A lysine on a helix of the target, a bacterial damage-inducible protein, lies at the heart of this site, within reach of both chains of an antibody Fv.

Target: MRSIRYSTKFKKNLELMIRRGKDVETIKVVIAALAEGRMLDRKYKDHALTGNFVGFRDCHIEPDWILIYRIEDEILYLEKTGTHSDLFR

Starting binder: VH: QVQLQQSGPRLVRPSQTLSLTCAISGDSITKALRYWSWIRQSPSRGLEWLGRTLVFSPQYNYYAVSVKSRITVNPDTSRNQFTLQLNSVTPEDTALYYCARELYISIDDDVFDYWGQGTLVTVSS VL: QSALTQPASVSGSPGQSITISCTGTSSNIGEMDGVSWYQQHPDKAPKVLLYDVSKRASGVSSRFSGSKSGNTASLTISGLQAEDQADYHCSSLTIVVYTVFGGGTKLTVL

A model of the two together, with the target as the first chain:
């Protein structure tokens, strides 16, 4: 079971998604699975990022709701979350 | 004002299923950002969170690892209540059982702000 | 065993201040922002005192205060009164979904 750490951006990103009407339980399912070392369901499209984002992973909580995270030394780092537009403009 | 009223049998034989009901007044089981939880208390284990249900959309359930194979928490939205079923009980399941509202505060914080009156369940032959 | 460690008992005299500790790990109190505290009188259900480390629930006296440093949370009761004699429980989340409780602390007011 991995410890979880939050970036300063992540909590603000998440509160914005909740204000937009997104269901916080959906991302909690993914976070819990990652912290427990479980494989994510294929629907989350979990994959390693490349280029300038090497070391990070991307998964889709929903088709246009992304979680950016990394795992290092048995710590799950939650970096960013939001829509493609929020995260990659 | 939120109130939680428990009901159910107080004596259960080993290997049977423990079933308890918690009726909610002053709130709705279908509202977001709150969970409906079962917690038990014994002298040897103190307070022990067993699991919770959320029925906002869709239904979400989480259970403590120690009971995960034997527990179900079932909402009944038409009656505004939820149940605990704990299968295959042993004398170690003898405890004071509480239902509670588990209120979302943030992603990494919640609080049990309303509790039922408690039901002492004895598991004995 | 409880996931969070509390002293089994604490005592104090009326008017004094006492502190009850709650020690966990980096997986709960250390990394989770929230800690809650509950008061439980004999034969009664627990009642929330504090949440989010230091925020008082509605109707809770300002004599109750909370803090956290590292993996340890603390409940402080100032101006101790006879009715403060009760059991006190701490709680925290772990991995955002599971709640863990302390073993409880019996406070005696002498």
């Amino acid at each position: 079971m991995r410890s979880i750490r939050y970036s300063t951006k992540f909590k603000k990103n998440l509160e914005l998604m909740i204000r937009r009407g997104k269901d916080v339980e959906t991302i909690k399912v993914v976070i819990a699975a990652l912290a427990e070392g479980r494989m994510l369901d294929r629907k989350y499209k979990d994959h390693a990022l490349t280029g300038n984002f090497v070391g990070f992973r991307d998964c889709h909580i929903e088709p246009d709701w992304i979680l950016i995270y990394r795992i290092e030394d048995e710590i799950l780092y939650l970096e960013k979350t939001g829509t493609h537009s929020d995260l990659f403009r | 004002q939120v109130q939680l009223q428990q009901s159910g049998p107080r004596l259960v034989r080993p290997s049977q299923t423990l079933s308890l009901t918690c009726a909610i007044s002053g709130d709705s089981i279908t509202k977001a950002l709150r969970y409906w939880s079962w917690i038990r208390q014994s002298p040897s284990r103190g307070l022990e969170w067993l699991g919770r249900t959320l029925v906002f959309s869709p239904q979400y359930n989480y259970y403590a690892v120690s009971v995960k194979s034997r527990i179900t928490v079932n909402p009944d939205t038409s009656r505004n209540q939820f149940t605990l079923q704990l299968n295959s009980v042993t004398p170690e399941d003898t405890a004071l059982y509480y239902c509670a509202r588990e209120l979302y505060i943030s992603i990494d914080d919640d609080v049990f702000d309303y509790w039922g009156q408690g039901t002492l369940v004895t598991v004995s032959s | 065993q409880s996931a969070l460690t509390q002293p089994a008992s604490v005592s104090g005299s009326p008017g004094q201040s006492i502190t009850i500790s709650c020690t966990g790990t980096s997986s709960n109190i250390g990394e989770m922002d929230g800690v809650s505290w509950y008061q439980q009188h004999p034969d009664k259900a627990p009642k929330v005192l504090l949440y989010d480390v230091s925020k008082r629930a509605s109707g809770v006296s300002s004599r109750f205060s909370g803090s956290k440093s590292g993996n340890t949370a603390s409940l402080t009761i100032s101006g101790l009164q006879a009715e403060d004699q009760a059991d006190y429980h701490c709680s925290s989340l772990t991995i955002v979904v599971y709640t863990v409780f302390g073993g409880g602390t019996k406070l005696t007011v002498l």

All structures and outcomes here are computed predictions, not laboratory measurements. H: and L: mark the binder's heavy and light chains, numbered sequentially rather than by an antibody scheme. Target residues, such as that lysine, Lys28, have no prefix. Each round mutates the reference, the best design so far, and only improvements carry forward.

## Round 1

Problem: In CDR-H2, H:Tyr60 hydrogen-bonds to Asp23 and rests against Glu25 and Val29. Is predicted binding enhanced by H:Y60R?

Solution: Yes, enhanced, and this becomes the reference. Arginine keeps Glu25, leaves Val29 and forms a salt bridge with Asp23. Pairing with that acid plausibly explains the gain.

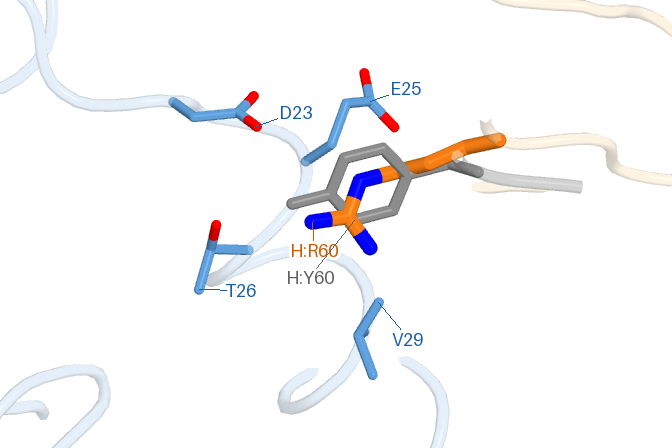
H:Y60R beside Asp23 and Glu25, with the old side chain gray, the new one orange and target residues blue. Here and below, any dashes link polar atoms that lie close in one sampled model; a bond that most other predictions lack is treated as absent in the text.

## Round 2

Problem: H:Tyr35 (CDR-H1) hydrogen-bonds to Glu25 and Lys28, H:Ile107 (CDR-H3) contacts Tyr6, Leu14, Lys28 and Ile31, and L:Glu31 (CDR-L1) pairs with Arg5. What does H:Y35R+H:I107Y+L:E31Y do to binding?

Solution: It greatly impairs predicted binding. Both new tyrosines reach Tyr6, while H:Arg35 pairs with Glu25 but sits near Lys28. That repulsion may contribute, as may H:Asp108 losing its salt bridge to Lys11.

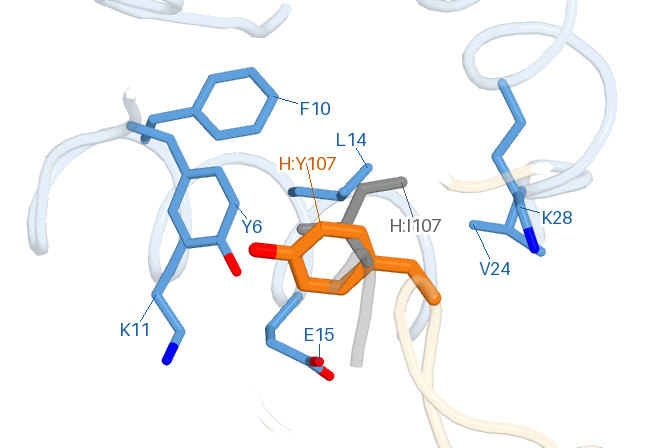
H:I107Y among Tyr6, Leu14 and Lys28.

## Round 3

Problem: H:Ser57 (CDR-H2) grazes Asp23, and L:Glu31 bridges to Arg5. How does H:S57K+L:E31S compare with the reference in affinity?

Solution: It is predicted to outperform the reference, and replaces it. H:Lys57 stays peripheral, L:Ser31 and L:Met32 settle against Ile4, and H:Asp108 gains a hydrogen bond to Tyr6. Small serine may let CDR-L1 fit better, though neither mutation is tested alone.

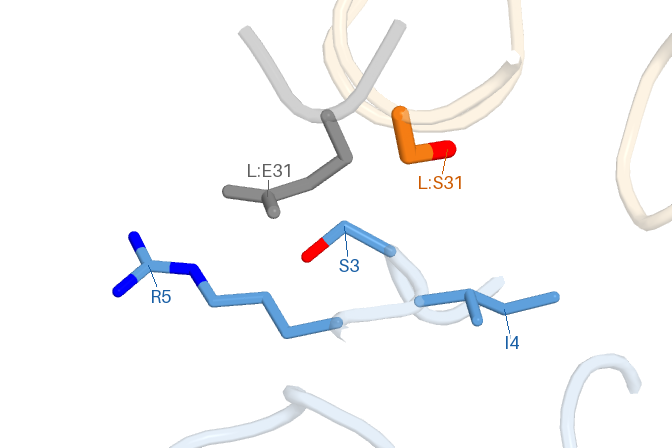
L:E31S beside Ser3, Ile4 and Arg5.

## Round 4

Problem: In CDR-H3, H:Tyr104 touches Val24, while H:Asp108 bonds with Tyr6 and Lys11. Would H:Y104F+H:D108I strengthen the grip?

Solution: No, the modelled grip weakens sharply. Phenylalanine keeps Val24, and isoleucine leans on Tyr6 without aspartate's hydrogen bond or salt bridge. Those losses are a plausible cause, though the missing tyrosine hydroxyl could also matter.

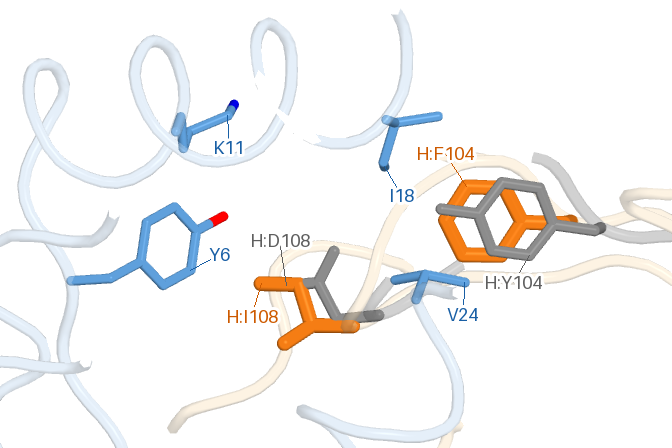
H:Y104F+H:D108I with Tyr6, Lys11, Ile18 and Val24.

## Round 5

Problem: L:Ser31 lies against Ile4 on a target strand. Is predicted binding enhanced by L:S31I?

Solution: No, greatly diminished. Isoleucine contacts Arg5 and Tyr6 instead, and L:Met32 also loses Ile4. The larger, branched side chain probably shifts the loop along the strand.

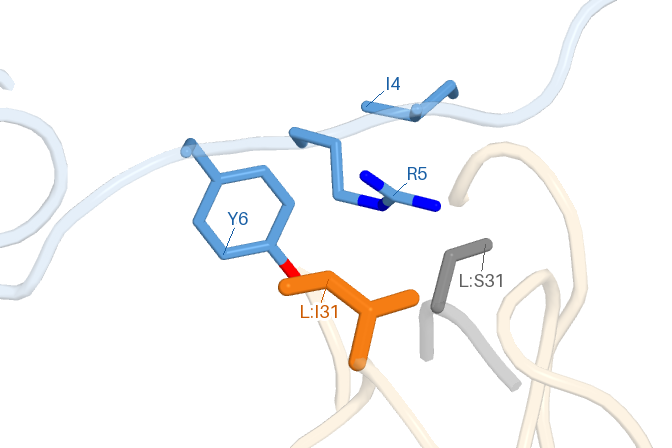
L:S31I beside Ile4, Arg5 and Tyr6.

## Round 6

Problem: L:Val96 (CDR-L3) nestles against Lys28 and Ile31, its backbone hydrogen-bonding to Lys28. What does L:V96E do to binding?

Solution: It severely impairs predicted binding. The complex cannot be placed reliably, so its contacts are unknown. Burying a carboxylate beside Ile31 is probably costly, even with a lysine nearby.

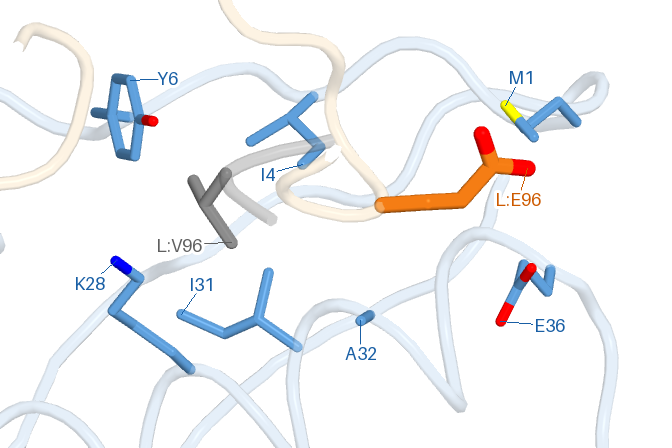
L:V96E overlaid on the reference's pose, near Lys28, Ile31 and Ala32.

## Round 7

Problem: L:Ile95 (CDR-L3) touches Met1, Ile4, Ala32, Ala35 and Glu36. How does L:I95N compare with the reference?

Solution: Its predicted affinity falls far short. Asparagine hydrogen-bonds to the Arg2 backbone but leaves Ala32 and Glu36, and CDR-L1 loses its packing against Ile4. A polar amide seems ill suited to this largely nonpolar patch.

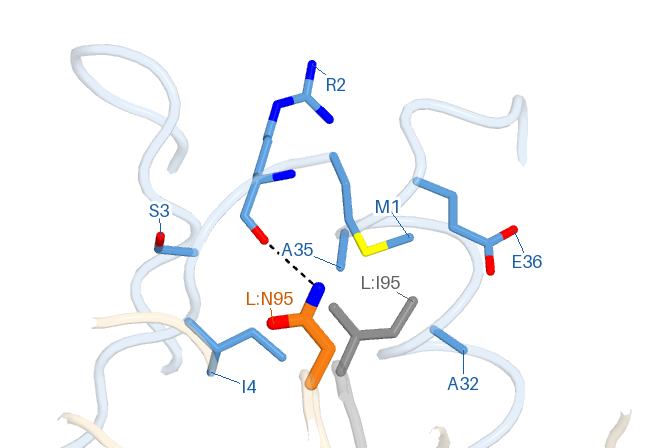
L:I95N among Met1, Arg2, Ile4 and Ala35.

## Round 8

Problem: H:Leu54 (CDR-H2) touches Glu25, H:Arg60 bonds with Asp23 and Thr26, and L:Ile95 covers the patch around Met1 and Ala35. Would H:L54A+H:R60Y+L:I95G strengthen the grip?

Solution: Yes, predicted binding strengthens, giving a new reference. The restored H:Tyr60 spans Glu25, Thr26 and Val29, while alanine and glycine hardly reach the target. H:Tyr104 gains Lys28 and H:Ile107 gains Lys11. Trimming side chains may let the loops settle, but no single mutation can be credited.

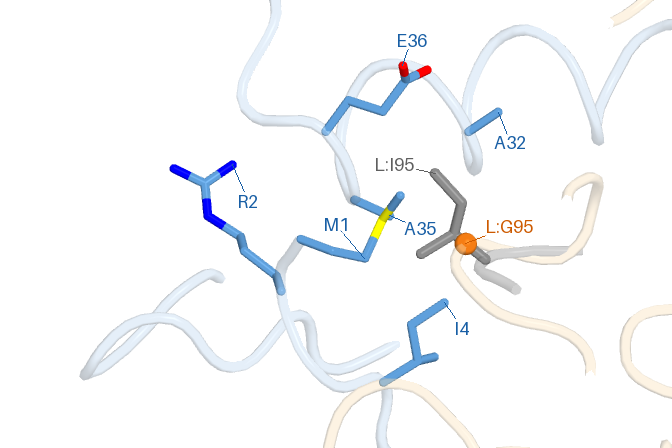
L:I95G near Met1, Ala32 and Ala35.

## Round 9

Problem: H:Ile107 now sits among Lys11, Leu14, Lys28 and Ile31, and L:Thr94 (CDR-L3) brushes Met1. Is predicted binding enhanced by H:I107W+L:T94H?

Solution: No, greatly diminished. Histidine finds no lasting partner, tryptophan reaches Tyr6 but loses Ile31, and H:Tyr35 loses its hydrogen bond to Lys28. The indole may be too bulky, outweighing new salt bridges elsewhere.

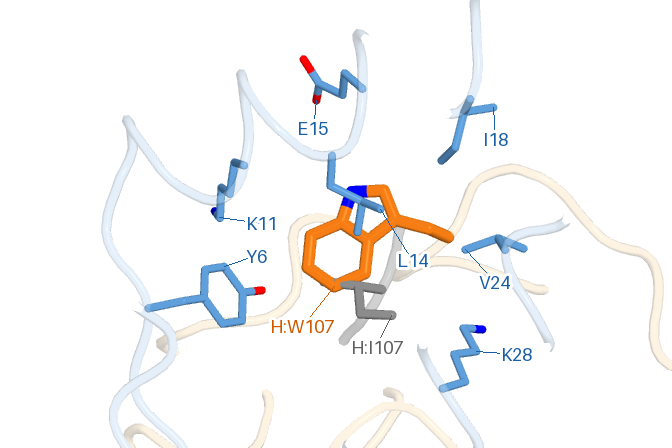
H:I107W among Tyr6, Lys11, Leu14 and Lys28.

## Round 10

Problem: H:Asp108 bonds with Tyr6 and Lys11, L:Ser27 (CDR-L1) touches Met1, and L:Gly95 skims Met1, Ala32 and Ala35. What does H:D108E+L:S27M+L:G95F do to binding?

Solution: It strongly impairs predicted binding. Methionine and phenylalanine add packing, and glutamate keeps the Lys11 bridge, but hydrogen bonds to Tyr6 and the Ile4 backbone disappear. Extra bulk may displace these finely positioned interactions.

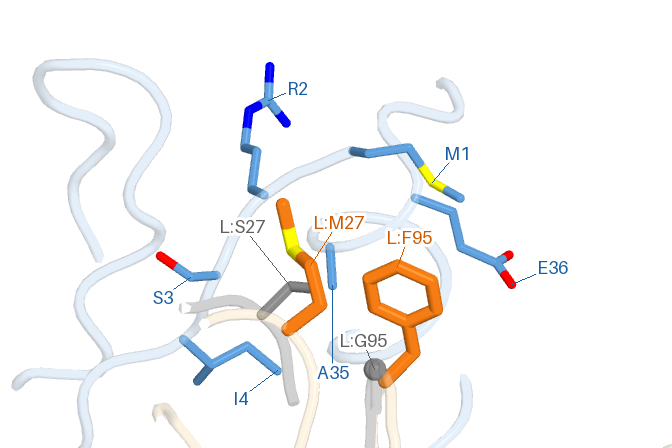
L:S27M+L:G95F with Met1, Arg2, Ser3, Ala35 and Glu36.

## Round 11

Problem: H:Pro58 (CDR-H2) has no stable target contact, H:Tyr60 spans Glu25, Thr26 and Val29, and L:Thr94 grazes Met1. How does H:P58K+H:Y60R+L:T94V compare with the reference?

Solution: Its predicted affinity falls short. Lysine stays unengaged, valine meets Met1, and arginine bonds to Thr26 without the Asp23 bridge of round 1. H:Asp108 loses its Tyr6 hydrogen bond, which may contribute.

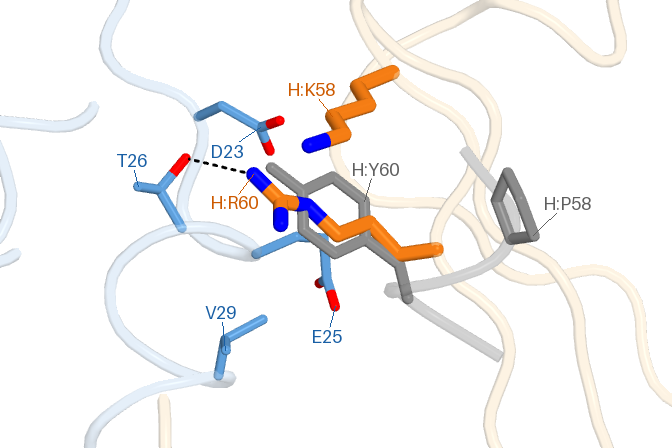
H:P58K+H:Y60R with Asp23, Glu25, Thr26 and Val29.

## Round 12

Problem: H:Arg52 (CDR-H2) lies near the likewise positive Lys28, and L:Ser26 (CDR-L1) brushes Ser3. Would H:R52K+L:S26M strengthen the grip?

Solution: No, the modelled grip weakens. Lysine avoids Lys28, and methionine only skims Ser3 and Arg5. CDR-H3 loses some packing against Lys11 and Lys28, but the mutated residues' own contacts do not explain the result.

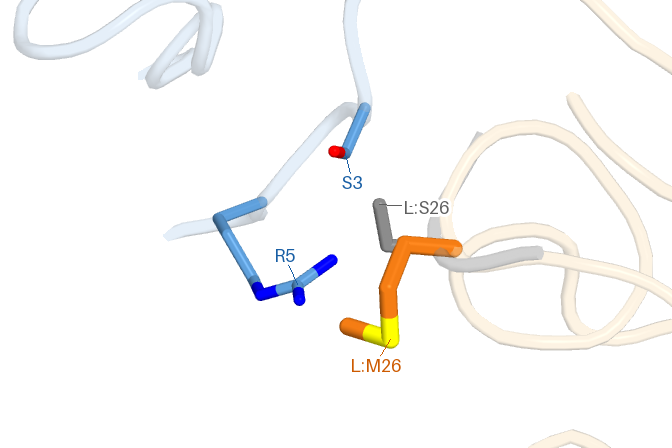
L:S26M near Ser3 and Arg5.

## Round 13

Problem: H:Tyr35 bonds with Glu25 and Lys28, H:Ile107 lies against Leu14, Ile31 and neighboring lysines, and L:Ser26 grazes Ser3. Is predicted binding enhanced by H:Y35W+H:I107Q+L:S26W?

Solution: No, greatly diminished, and no dependable arrangement of the complex emerges. Polar glutamine in a hydrophobic spot is a possible cause, as is either bulky tryptophan.

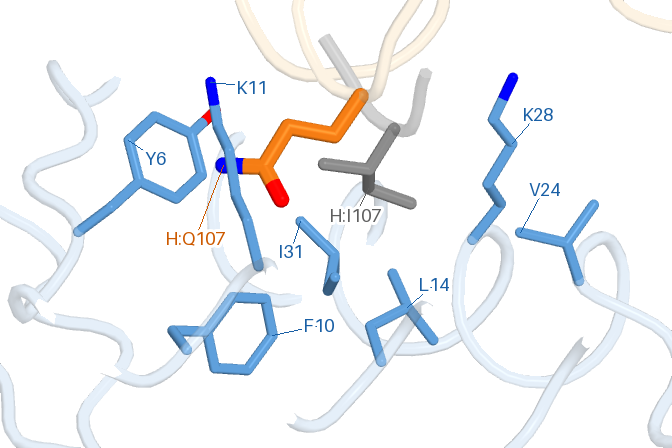
H:I107Q overlaid on the reference's pose, among Lys11, Leu14, Lys28 and Ile31.

## Round 14

Problem: H:Ile107 contacts Lys11, Leu14, Lys28 and Ile31, while L:Ser31 hydrogen-bonds to the Ile4 backbone. What does H:I107Y+L:S31W do to binding?

Solution: It severely impairs predicted binding, leaving the binder's placement uncertain. Large rings may crowd either position, consistent with round 2.

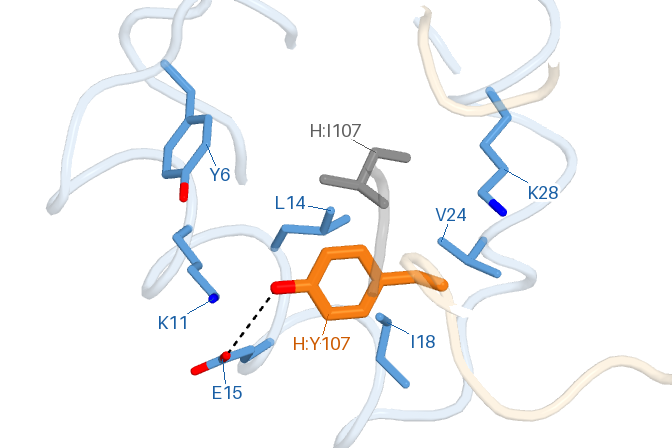
H:I107Y with Tyr6, Lys11, Leu14 and Lys28.

## Round 15

Problem: H:Ala54 skims Glu25, H:Ile107 reaches Lys11, Leu14, Lys28 and Ile31, and L:Ser31 holds Ile4. How does H:A54G+H:I107V+L:S31T compare with the reference?

Solution: Its predicted affinity falls far short. Glycine makes no lasting contact, valine reaches only Tyr6 and Leu14, and threonine moves to Arg5, much as isoleucine does in round 5. Each mutation adds or removes just one carbon, suggesting a tight fit.

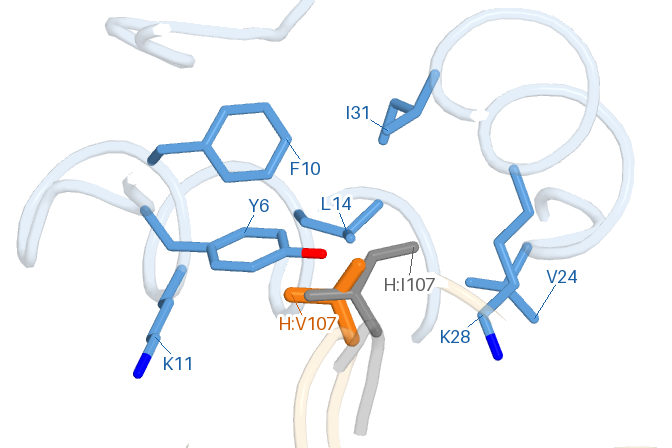
H:I107V among Tyr6, Leu14, Lys28 and Ile31.

## Round 16

Problem: H:Asp108 hydrogen-bonds to Tyr6 and pairs with Lys11. Would H:D108Y strengthen the grip?

Solution: No, the modelled grip weakens. Tyrosine touches both residues but makes neither polar bond, and H:Ile107 loses Lys11 and Ile31. This lone mutation suggests that packing cannot replace the carboxylate.

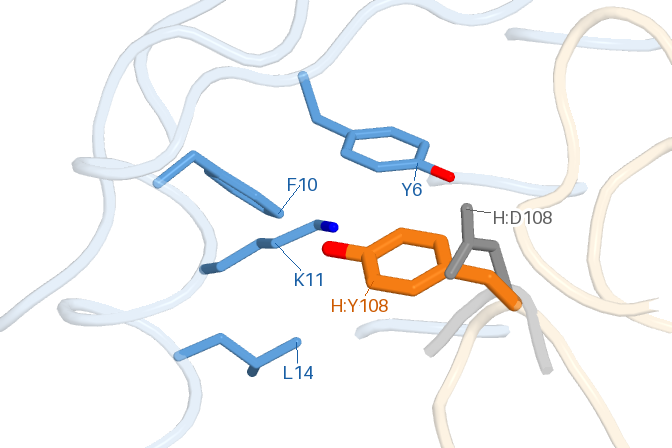
H:D108Y beside Tyr6 and Lys11.

## Round 17

Problem: H:Tyr35 bonds with Glu25 and Lys28, H:Arg52 lies near Lys28, and H:Asp108 engages Tyr6 and Lys11. Is predicted binding enhanced by H:Y35N+H:R52E+H:D108L?

Solution: No, diminished. Asparagine bonds only to Glu25, glutamate sits near that same acid, and leucine touches Ile4 and Tyr6. Lys11 loses its bridges to both H:Asp108 and L:Asp33, so poorer charge matching is a likely cause.

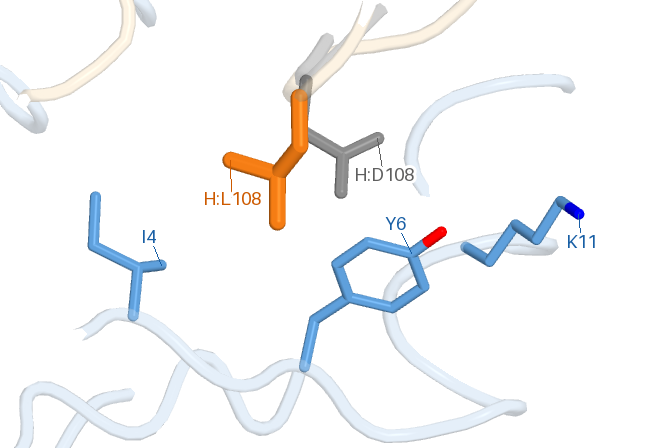
H:D108L beside Ile4, Tyr6 and Lys11.

## What the predictions favor

The best design comes from round 8. It differs from the start by H:L54A+H:S57K+L:E31S+L:I95G and is predicted to bind far better, with a confidently modelled interface.

Final binder: VH: QVQLQQSGPRLVRPSQTLSLTCAISGDSITKALRYWSWIRQSPSRGLEWLGRTAVFKPQYNYYAVSVKSRITVNPDTSRNQFTLQLNSVTPEDTALYYCARELYISIDDDVFDYWGQGTLVTVSS VL: QSALTQPASVSGSPGQSITISCTGTSSNIGSMDGVSWYQQHPDKAPKVLLYDVSKRASGVSSRFSGSKSGNTASLTISGLQAEDQADYHCSSLTGVVYTVFGGGTKLTVL

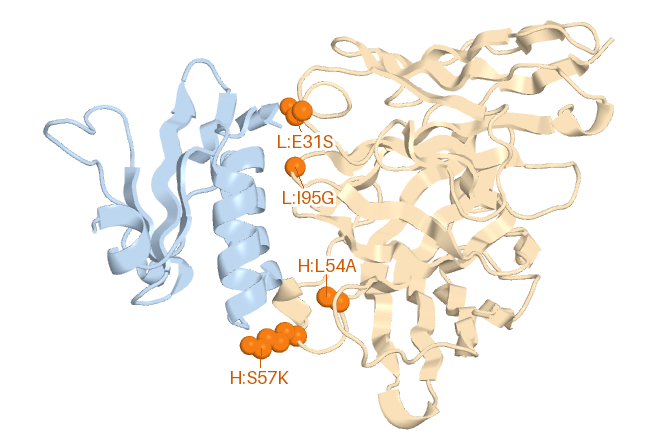
The whole final complex, with the target pale blue, the binder pale orange and side chains that differ from the start as orange spheres.

At the center, the predictions favor medium-sized aliphatic side chains: H:Ile107 against Leu14 and Ile31, and L:Val96 against Ile31. Polar partners surround them. H:Asp108 and L:Asp33 pair with Lys11, H:Tyr35 bonds to Glu25 and Lys28, and L:Tyr98 bonds to Glu36. Tyrosine or arginine can serve at H:60, depending on the surrounding sequence.

Along the strand, small L:Ser31 is preferred for reaching the Ile4 backbone. Glycine at L:95 and alanine at H:54 are accommodated, though their separate contributions are untested.

The predictions disfavor charge at L:96, an amide at L:95, larger residues at L:31 and replacing H:Asp108. Every variant altering H:Ile107 also fares much worse, though always alongside other mutations. Preserving close fit and polar bonds appears to matter more here than adding bulk for extra contact.